A glutamate near the end of a helix, just ahead of a glycine-threonine-proline loop, marks the site considered here. The target is an alkylhydroperoxidase AhpD family core domain protein from Erysipelotrichales, and the binder is an 87-residue minibinder with two helices and a tail. All structures and all shifts in binding are computed, and none has been confirmed by measurement.

Target sequence: MNRIEKAKQMEKAHFPKVSFLQEDPEMQQIMKLHLFADVYGHGTLDFTMREYITLAVMAANNAEELITDHVKALLETGTPPQLILEVIYQIIPYAGLLKAHQALNYVHQALQELTNPEEPEIGSTVTEETRFQKGFDAQCSVFSQDAIQGGHDAAAIDLKHMQRYLSAHCFGDFYTRKGLDMRQRELLTFCTIASLGGCENQLRAHAKANLQAGNTRATLIEAITQCQPYIGFPRTLNAIQIIEEVSTTQ

Starting binder sequence: DDELDRQIDALEQQIEDVEAEIQDLQFQLFAAAANDDEEAAKKLRKQARKNYKRLTQLQQQFQELREQRFRQRGGQSSDSGDGPFII

Modelled complex:
């Protein structure tokens, strides 16, 4: 099957609506061929995870008008709305509340158009009393306990609050939530950080955390390939360099 | 505790089985879309939704048992050396 036929098949099967570049039909065709044939046609990463990655990157980059196309594509796979929300929630500690809030407005708008109102299940598994320790334990599952504890022990008195927020909030309030597992949360986190740019230390740490969580070099390369049309080649190639660095020194 | 390890292994297998079933349903959804069979697609989406609910329940149980095992084993660590903030 040639590139044109692959792209048409992918679009027909998965994307009821494609909203980008409507006023630029020549460029739209170029991007559809690259996106639906090259990017979606590369590797073995399943369609649902590709859409989760795409939503996270779009939210982190303020591409809100395109979010609804991908929410609809996910709903066509039978993906529960709660999992779509969890993808956007996961970016909050890394991209910030404002980007996530903006993206969630479009996600909720799309969900209201397509579903009967049902109250989502509560996703939290922590309480005020447990969030720190459960967050600390989640950190230790993908980083070393010595490194996490060492960070807490070494933090200056005026920075101890920030160290506590990493354990209790970043991990305790988010990584412990139902729906997405640690491998999915780490893969989304890696792609979110890569899309921000200028976060190489954090990107390197999360590349290692992905490997510890059970994702492979191949999965990381496939995930960043999925990001490429949205973040451009420079950030993609920087992320690839980091993947190579951590996967060859293991 | 060997029983905890067996429970974790059993949950992991059940998770893999449900994940495989979801992938099969997604393949069938792809085929239904290619044949313009919306009635089949609606049934398959409903089946996928039920399997996602099952998967979430299994993942929650798996995570709870893994946390229990981690605490019983004293939270072993193998690496250090990064800066004080790991996000």
């Amino acid at each position: 099957m040639n590139r044109i036929e692959k792209a048409k098949q992918m679009e027909k099967a998965h994307f009821p609506k494609v909203s980008f570049l409507q006023e630029d039909p020549e460029m739209q065709q170029i991007m559809k061929l690259h996106l639906f044939a090259d990017v979606y046609g590369h590797g073995t990463l399943d369609f649902t995870m590709r859409e989760y990655i795409t939503l996270a990157v779009m939210a982190a980059n303020n591409a809100e008008e395109l979010i609804t196309d991908h929410v609809k594509a996910l709903l066509e796979t039978g993906t529960p709305p709660q999992l779509i929300l969890e993808v956007i929630y996961q970016i909050i500690p890394y991209a910030g509340l404002l980007k996530a809030h903006q993206a969630l407005n479009y996600v909720h708008q799309a969900l209201q158009e397509l579903t009967n109102p049902e109250e989502p299940e509560i996703g939290s598994t922590v309480t005020e009393e447990t969030r720190f320790q459960k967050g600390f334990d989640a950190q230790c599952s993908v980083f070393s306990q010595d490194a996490i504890q060492g960070g807490h022990d070494a933090a200056a008195i005026d920075l101890k609050h920030m160290q506590r927020y990493l354990s209790a909030h970043c991990f305790g309030d988010f990584y412990t939530r139902k729906g997405l597992d640690m491998r999915q949360r780490e893969l989304l986190t890696f792609c979110t950080i890569a899309s921000l740019g200028g976060c190489e230390n954090q990107l390197r740490a999360h590349a290692k955390a992905n490997l510890q969580a059970g994702n492979t070099r191949a999965t990381l390369i496939e995930a960043i390939t999925q990001c490429q049309p949205y973040i451009g080649f420079p950030r993609t190639l920087n992320a690839i360099q980091i993947i190579e660095e951590v996967s060859t020194t293991q | 505790d060997d029983e905890l390890d067996r429970q974790i292994d059993a949950l992991e297998q059940q998770i893999e089985d449900v994940e495989a079933e979801i992938q099969d349903l997604q393949f069938q959804l792809f085929a239904a879309a290619a044949n313009d069979d919306e009635e089949a697609a609606k049934k398959l989406r409903k089946q996928a939704r039920k399997n996602y609910k099952r998967l979430t329940q299994l993942q929650q149980q798996f995570q709870e048992l893994r946390e229990q095992r981690f605490r019983q084993r004293g939270g072993q660590s193998s690496d250090s050396g990064d800066g004080p903030f790991i996000i």

Each trial alters the best design so far, called the parent, and is compared with it. The first parent is the starting design, which cannot be placed on the target with confidence.

Trial 1 makes the change Arg45Asn in the binder's second helix, and the complex is predicted to hold together less tightly than the parent's. A long, positively charged side chain gives way to a short, neutral amide. Neither design has a reliable placement, so contacts cannot explain the loss. Arg45 stays.

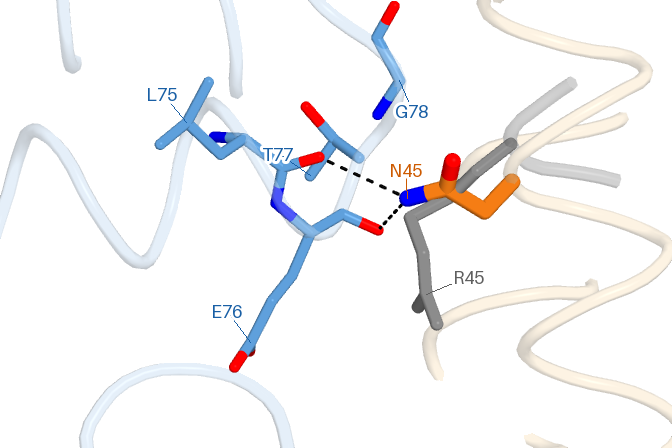
Arg45Asn near target Leu75, Glu76, Thr77 and Gly78, with the old side chain in gray, the new one in orange and target residues in blue. Throughout, dashed lines are the polar contacts of just the one model drawn; the discussion ignores those that don't recur across predictions.

Trial 2 tests Ala33Arg in the first helix, which, according to the prediction, makes the binder better at holding the target. The complex now has a defined arrangement. Arg33 forms a salt bridge with target Glu76, donates a hydrogen bond to the backbone of target Ala13, and rests against both residues. Alanine has neither the reach nor the charge for this, and linking separate stretches of the target plausibly settles the binder in place. This variant becomes the parent.

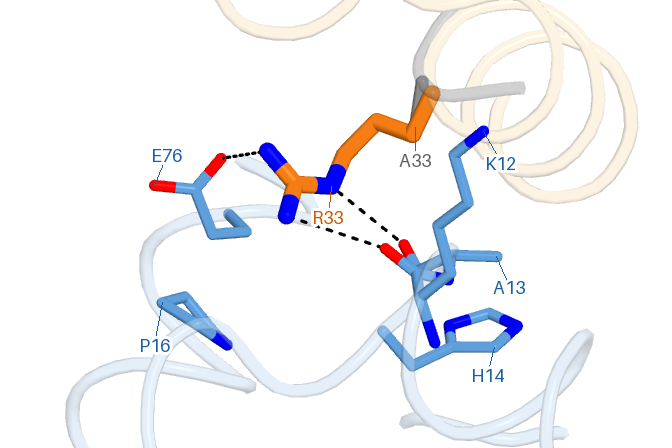
Ala33Arg with target Lys12, Ala13, His14, Pro16 and Glu76.

For trial 3, Arg33Trp, the computed verdict is that binding worsens. The parent's links to target Ala13 and Glu76 give way to an uncertain placement. Tryptophan is large but cannot form a salt bridge, which suggests that bulk alone is not enough here. Arg33 is kept.

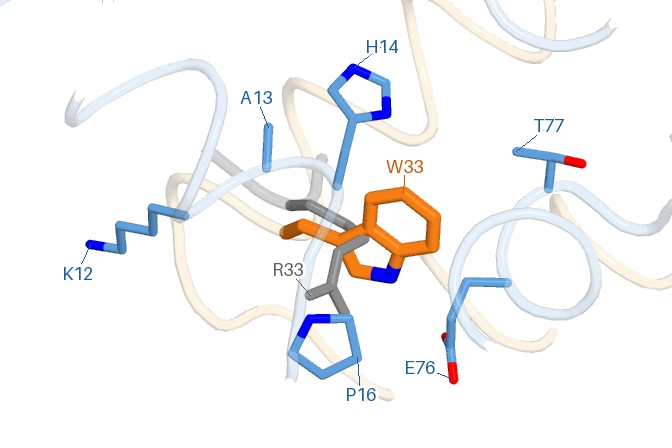
Arg33Trp beside target Ala13, His14, Glu76 and Thr77.

In trial 4, incorporating Arg33Lys+Ala48Arg is expected to reduce affinity sharply, and the binder no longer docks convincingly. Lysine keeps the charge but lacks the broad guanidinium group that may let arginine engage target Ala13 and Glu76 together. In the second helix, Ala48 only grazes target Thr77 and Gly78, where an arginine could be crowded. Either change or both could be responsible, and neither is retained.

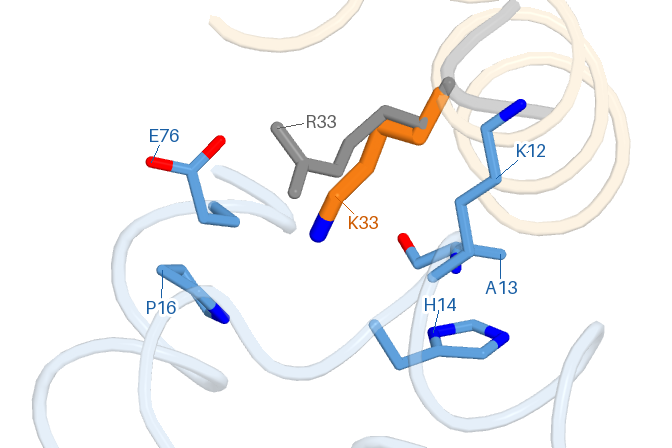
Arg33Lys, with the variant laid onto the parent's pose, near target Lys12, Ala13, His14 and Glu76.

Trial 5 evaluates Ser78Glu in the binder's tail, and the result is modelled to bind about as tightly as the parent. Serine brushes target Asp146, whereas glutamate hydrogen bonds to target Ser144 through its own backbone. That bond does not use the new carboxylate, so the added charge seems to contribute little. The parent stands.

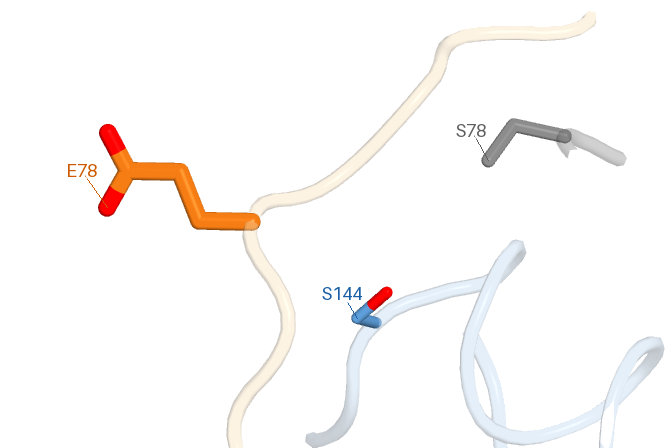
Ser78Glu and target Ser144, with the old binder laid onto the new pose.

Carrying Arg49Val in trial 6, the binder is predicted to be weaker than the parent. From the second helix, Arg49 hydrogen bonds to the backbone of target Gly78, lies against target Pro80 and forms a salt bridge with target Glu118. Short, nonpolar valine cannot supply those polar interactions and is less comfortable in a helix, which may be why the variant has no dependable placement. Arg49 remains.

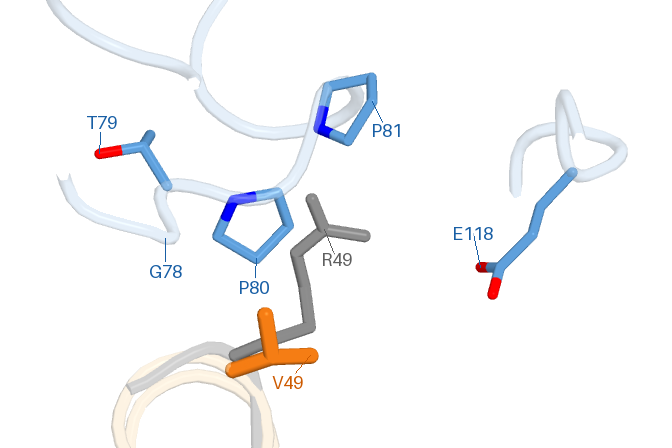
Arg49Val with target Gly78, Thr79, Pro80, Pro81 and Glu118.

In trial 7, the complex between the target and the Ala48Pro+Tyr52His variant is computed to be looser than the parent's. Binder Tyr52 hydrogen bonds to target Thr48 and covers target Gly78, Thr79, Pro80 and Leu83, while the variant's position is too uncertain to assign contacts. Histidine offers a smaller, more polar ring, and proline may distort the second helix even though Ala48 hardly meets the target. The effects cannot be separated, and both changes are dropped.

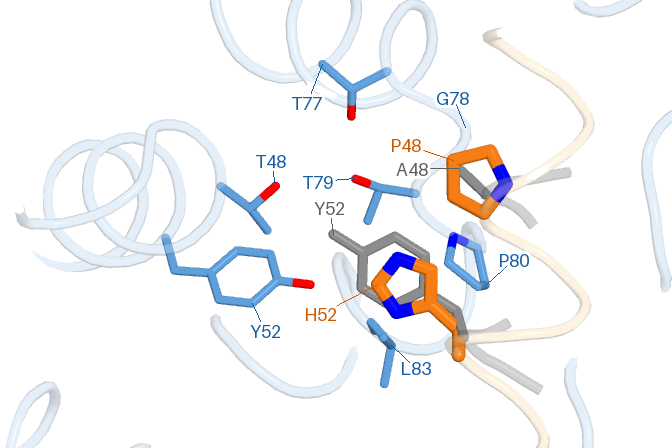
Ala48Pro+Tyr52His near target Thr48, Thr77, Gly78, Thr79, Pro80 and Leu83.

Trial 8 tests Gln26Ser in the first helix, which, according to the prediction, leaves the binder no better or worse at holding the target. Glutamine's hydrogen bond to target Thr48 disappears, and the shorter serine finds no lasting partner. Elsewhere, binder Phe30 gains contact with target Met10, while binder Arg45 leaves target Gly78. The hydrogen bond appears dispensable, or its loss is offset. The parent keeps Gln26.

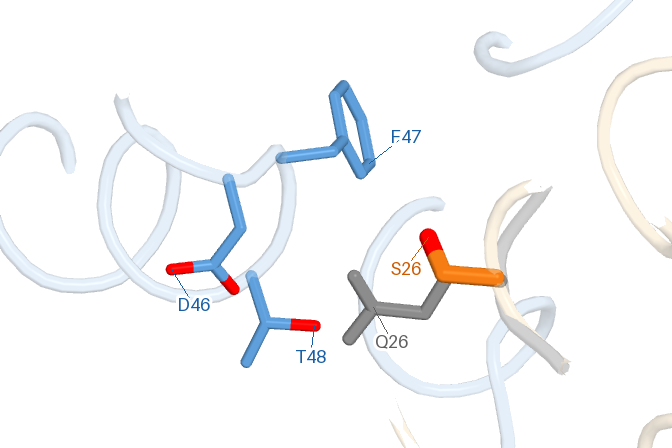
Gln26Ser beside target Asp46, Phe47 and Thr48.

For trial 9, Phe30His in the first helix, the computed verdict is that binding holds steady. Phenylalanine sits against target Gln9, Ala13 and His14. Histidine gives up Gln9 but keeps the others and adds a hydrogen bond to His14. Meanwhile, binder Gln26 shifts its hydrogen bond from target Thr48 to the backbone of target Thr77. This partly polar patch seems to accept either ring, and Phe30 stays.

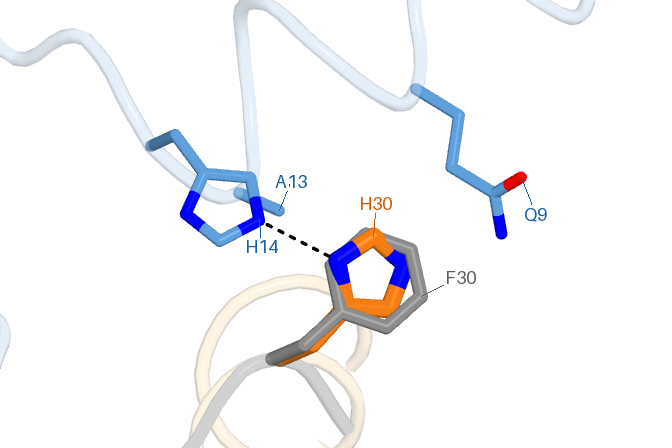
Phe30His with target Gln9, Ala13 and His14.

In trial 10, incorporating Arg33Pro is expected to reduce affinity greatly. No trustworthy arrangement of the complex remains. Proline cannot reproduce arginine's bonds to target Ala13 and Glu76, and it lacks the backbone amide hydrogen that a helix normally uses. It probably both removes an anchor and disturbs the end of the first helix, and it is discarded.

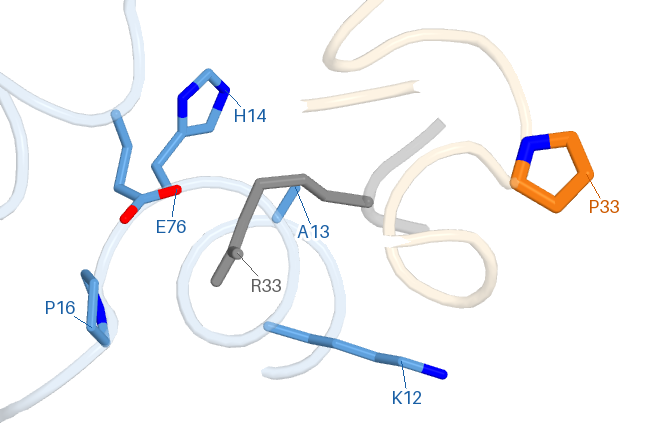
Arg33Pro, with the variant laid onto the parent's pose, near target Ala13, His14, Pro16 and Glu76.

Trial 11 evaluates Tyr52Phe, and the resulting binder is modelled to be far tighter than the parent. Removing the hydroxyl ends the hydrogen bond to target Thr48, but the ring now nestles against that threonine and still covers target Gly78, Thr79 and Pro80, though not Leu83. Elsewhere, binder Phe30 meets target Thr77, binder Arg45 hydrogen bonds to the backbone of target Glu76, and binder Asp82 forms a salt bridge with target Lys208.

A buried hydroxyl must shed its water, and a hydrogen bond does not always repay that cost. A reasonable inference is that the plain ring seats better and lets other contacts form. Phe52 is carried forward.

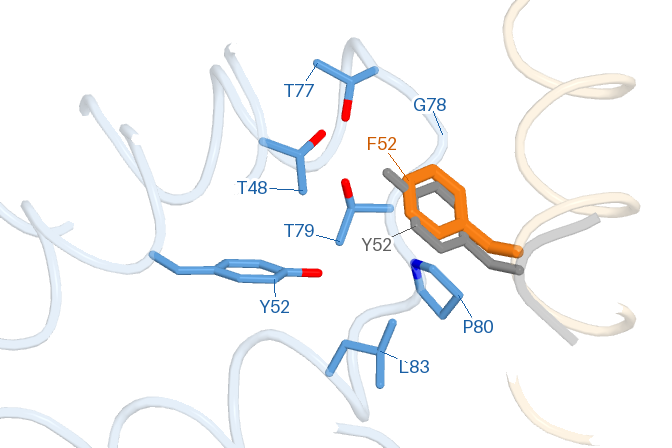
Binder Tyr52Phe among target Thr48, Tyr52, Gly78, Thr79, Pro80 and Leu83.

Carrying Thr56Ile in trial 12, the binder is predicted to be stronger than the parent. This position lies one helical turn beyond binder Phe52. Threonine only skims target Leu83 and Gly179, whereas isoleucine fits against both, probably extending the nonpolar patch beside the ring. Binder Gln26 also comes to rest on target Thr77 and hydrogen bonds to its backbone. Ile56 joins the parent.

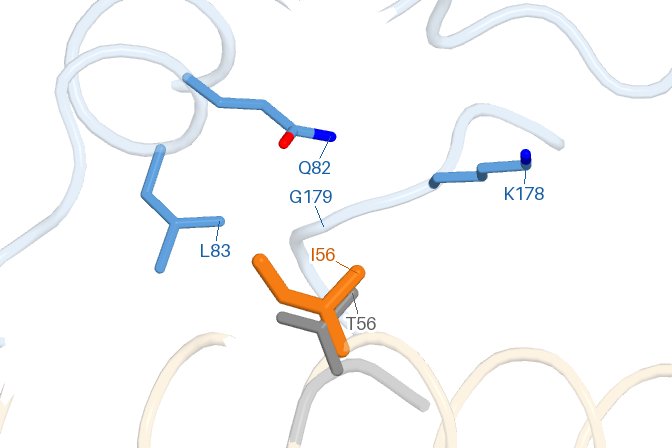
Thr56Ile with target Gln82, Leu83, Lys178 and Gly179.

In trial 13, the complex with the Lys53Glu+Ile86Arg variant is computed to be tighter than the parent's. In the second helix, Lys53 has a salt bridge with target Glu118, while Glu53 has no consistent partner. In the tail, Ile86 touches target Phe143, Ala147 and Ile148 and makes a backbone hydrogen bond to target Gln139, while Arg86 retains only Phe143. Hydrogen bonds from binder Arg49 to target Gly78 and from binder Ile87 to target His206 also vanish. These losses do not explain the gain, and neither change can be credited alone. Both are carried forward.

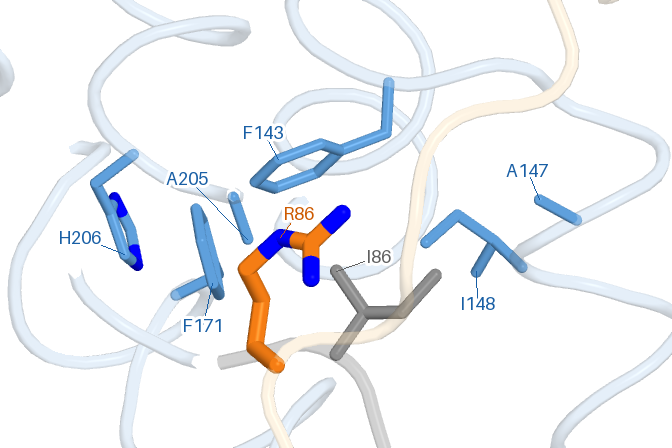
Ile86Arg near target Phe143, Ala147, Ile148 and His206.

Trial 14 tests Arg45Trp, which, according to the prediction, makes the binder much worse at holding the target. Arg45 lies against target Glu76 and forms a salt bridge with it. Tryptophan touches target Glu76 and Gly78 and hydrogen bonds to the backbone of target Leu75, but has no charge. Binder Gln23 gains contact with target Asp46, binder Arg33 loses its packing against target Ala13, and binder Arg49 trades packing at target Gly78 for hydrogen bonds to that loop's backbone. The new contacts apparently cannot make up for the salt bridge, so Arg45 is kept.

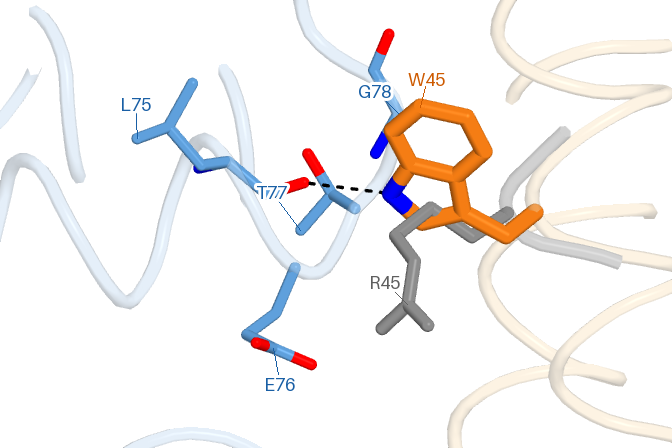
Arg45Trp beside target Leu75, Glu76, Thr77 and Gly78.

For trial 15, Val18Thr in the first helix, the computed verdict is that binding is about unchanged. Neither side chain makes lasting contact with the target, and their similar shapes probably leave the interface undisturbed. Val18 stays.

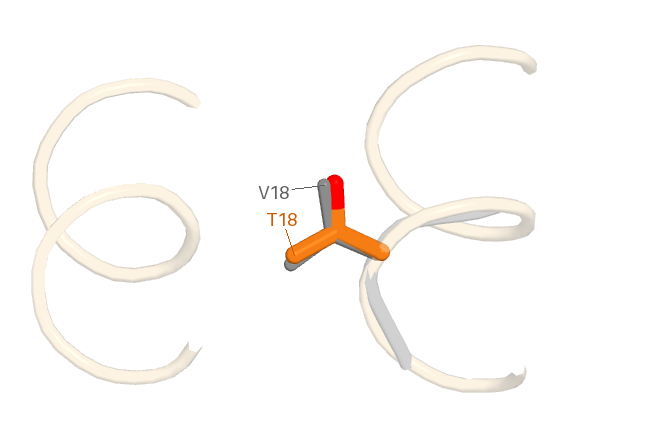
Val18Thr, with no target residue close enough to be drawn.

The best design overall comes from trial 13 and carries Ala33Arg+Tyr52Phe+Lys53Glu+Thr56Ile+Ile86Arg. It is predicted to bind far better than the starting design, and its interface is modelled with confidence.

Final binder sequence: DDELDRQIDALEQQIEDVEAEIQDLQFQLFAARANDDEEAAKKLRKQARKNFERLIQLQQQFQELREQRFRQRGGQSSDSGDGPFRI

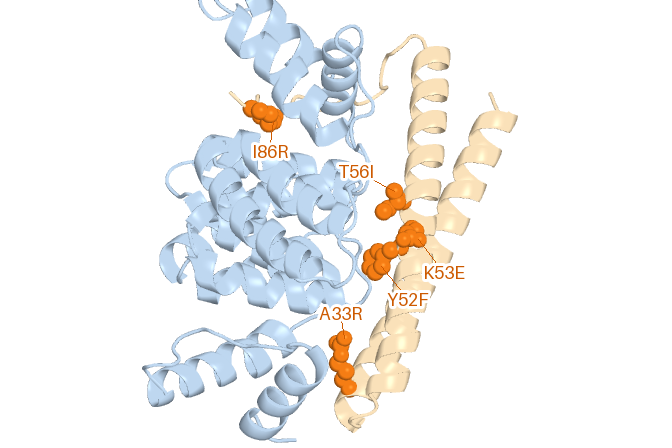
The whole final complex, with the target in pale blue, the binder in pale orange and side chains that differ from the start as orange spheres.

Against this target, the predictions favor a nonpolar patch flanked by arginines. Binder position 52 does best with phenylalanine, lying over target Thr48, Leu83 and the loop from Gly78 to Pro80, and position 56 with a nonpolar side chain that reaches target Leu83 and Gly179. Binder Arg33 and Arg45 pair with target Glu76, and binder Arg49 pairs with target Glu118. Binder position 30 accepts either ring tried, and positions 18, 26 and 78 tolerate their tested changes, while Glu53 and Arg86 are supported only as a pair. The predictions argue against trading the arginines at 33, 45 and 49 for neutral side chains, however large, and against a hydroxyl on the ring at 52. They also suggest keeping proline out of the contacting helices and leaving binder Ala48 alone, although that position is tested only alongside other changes.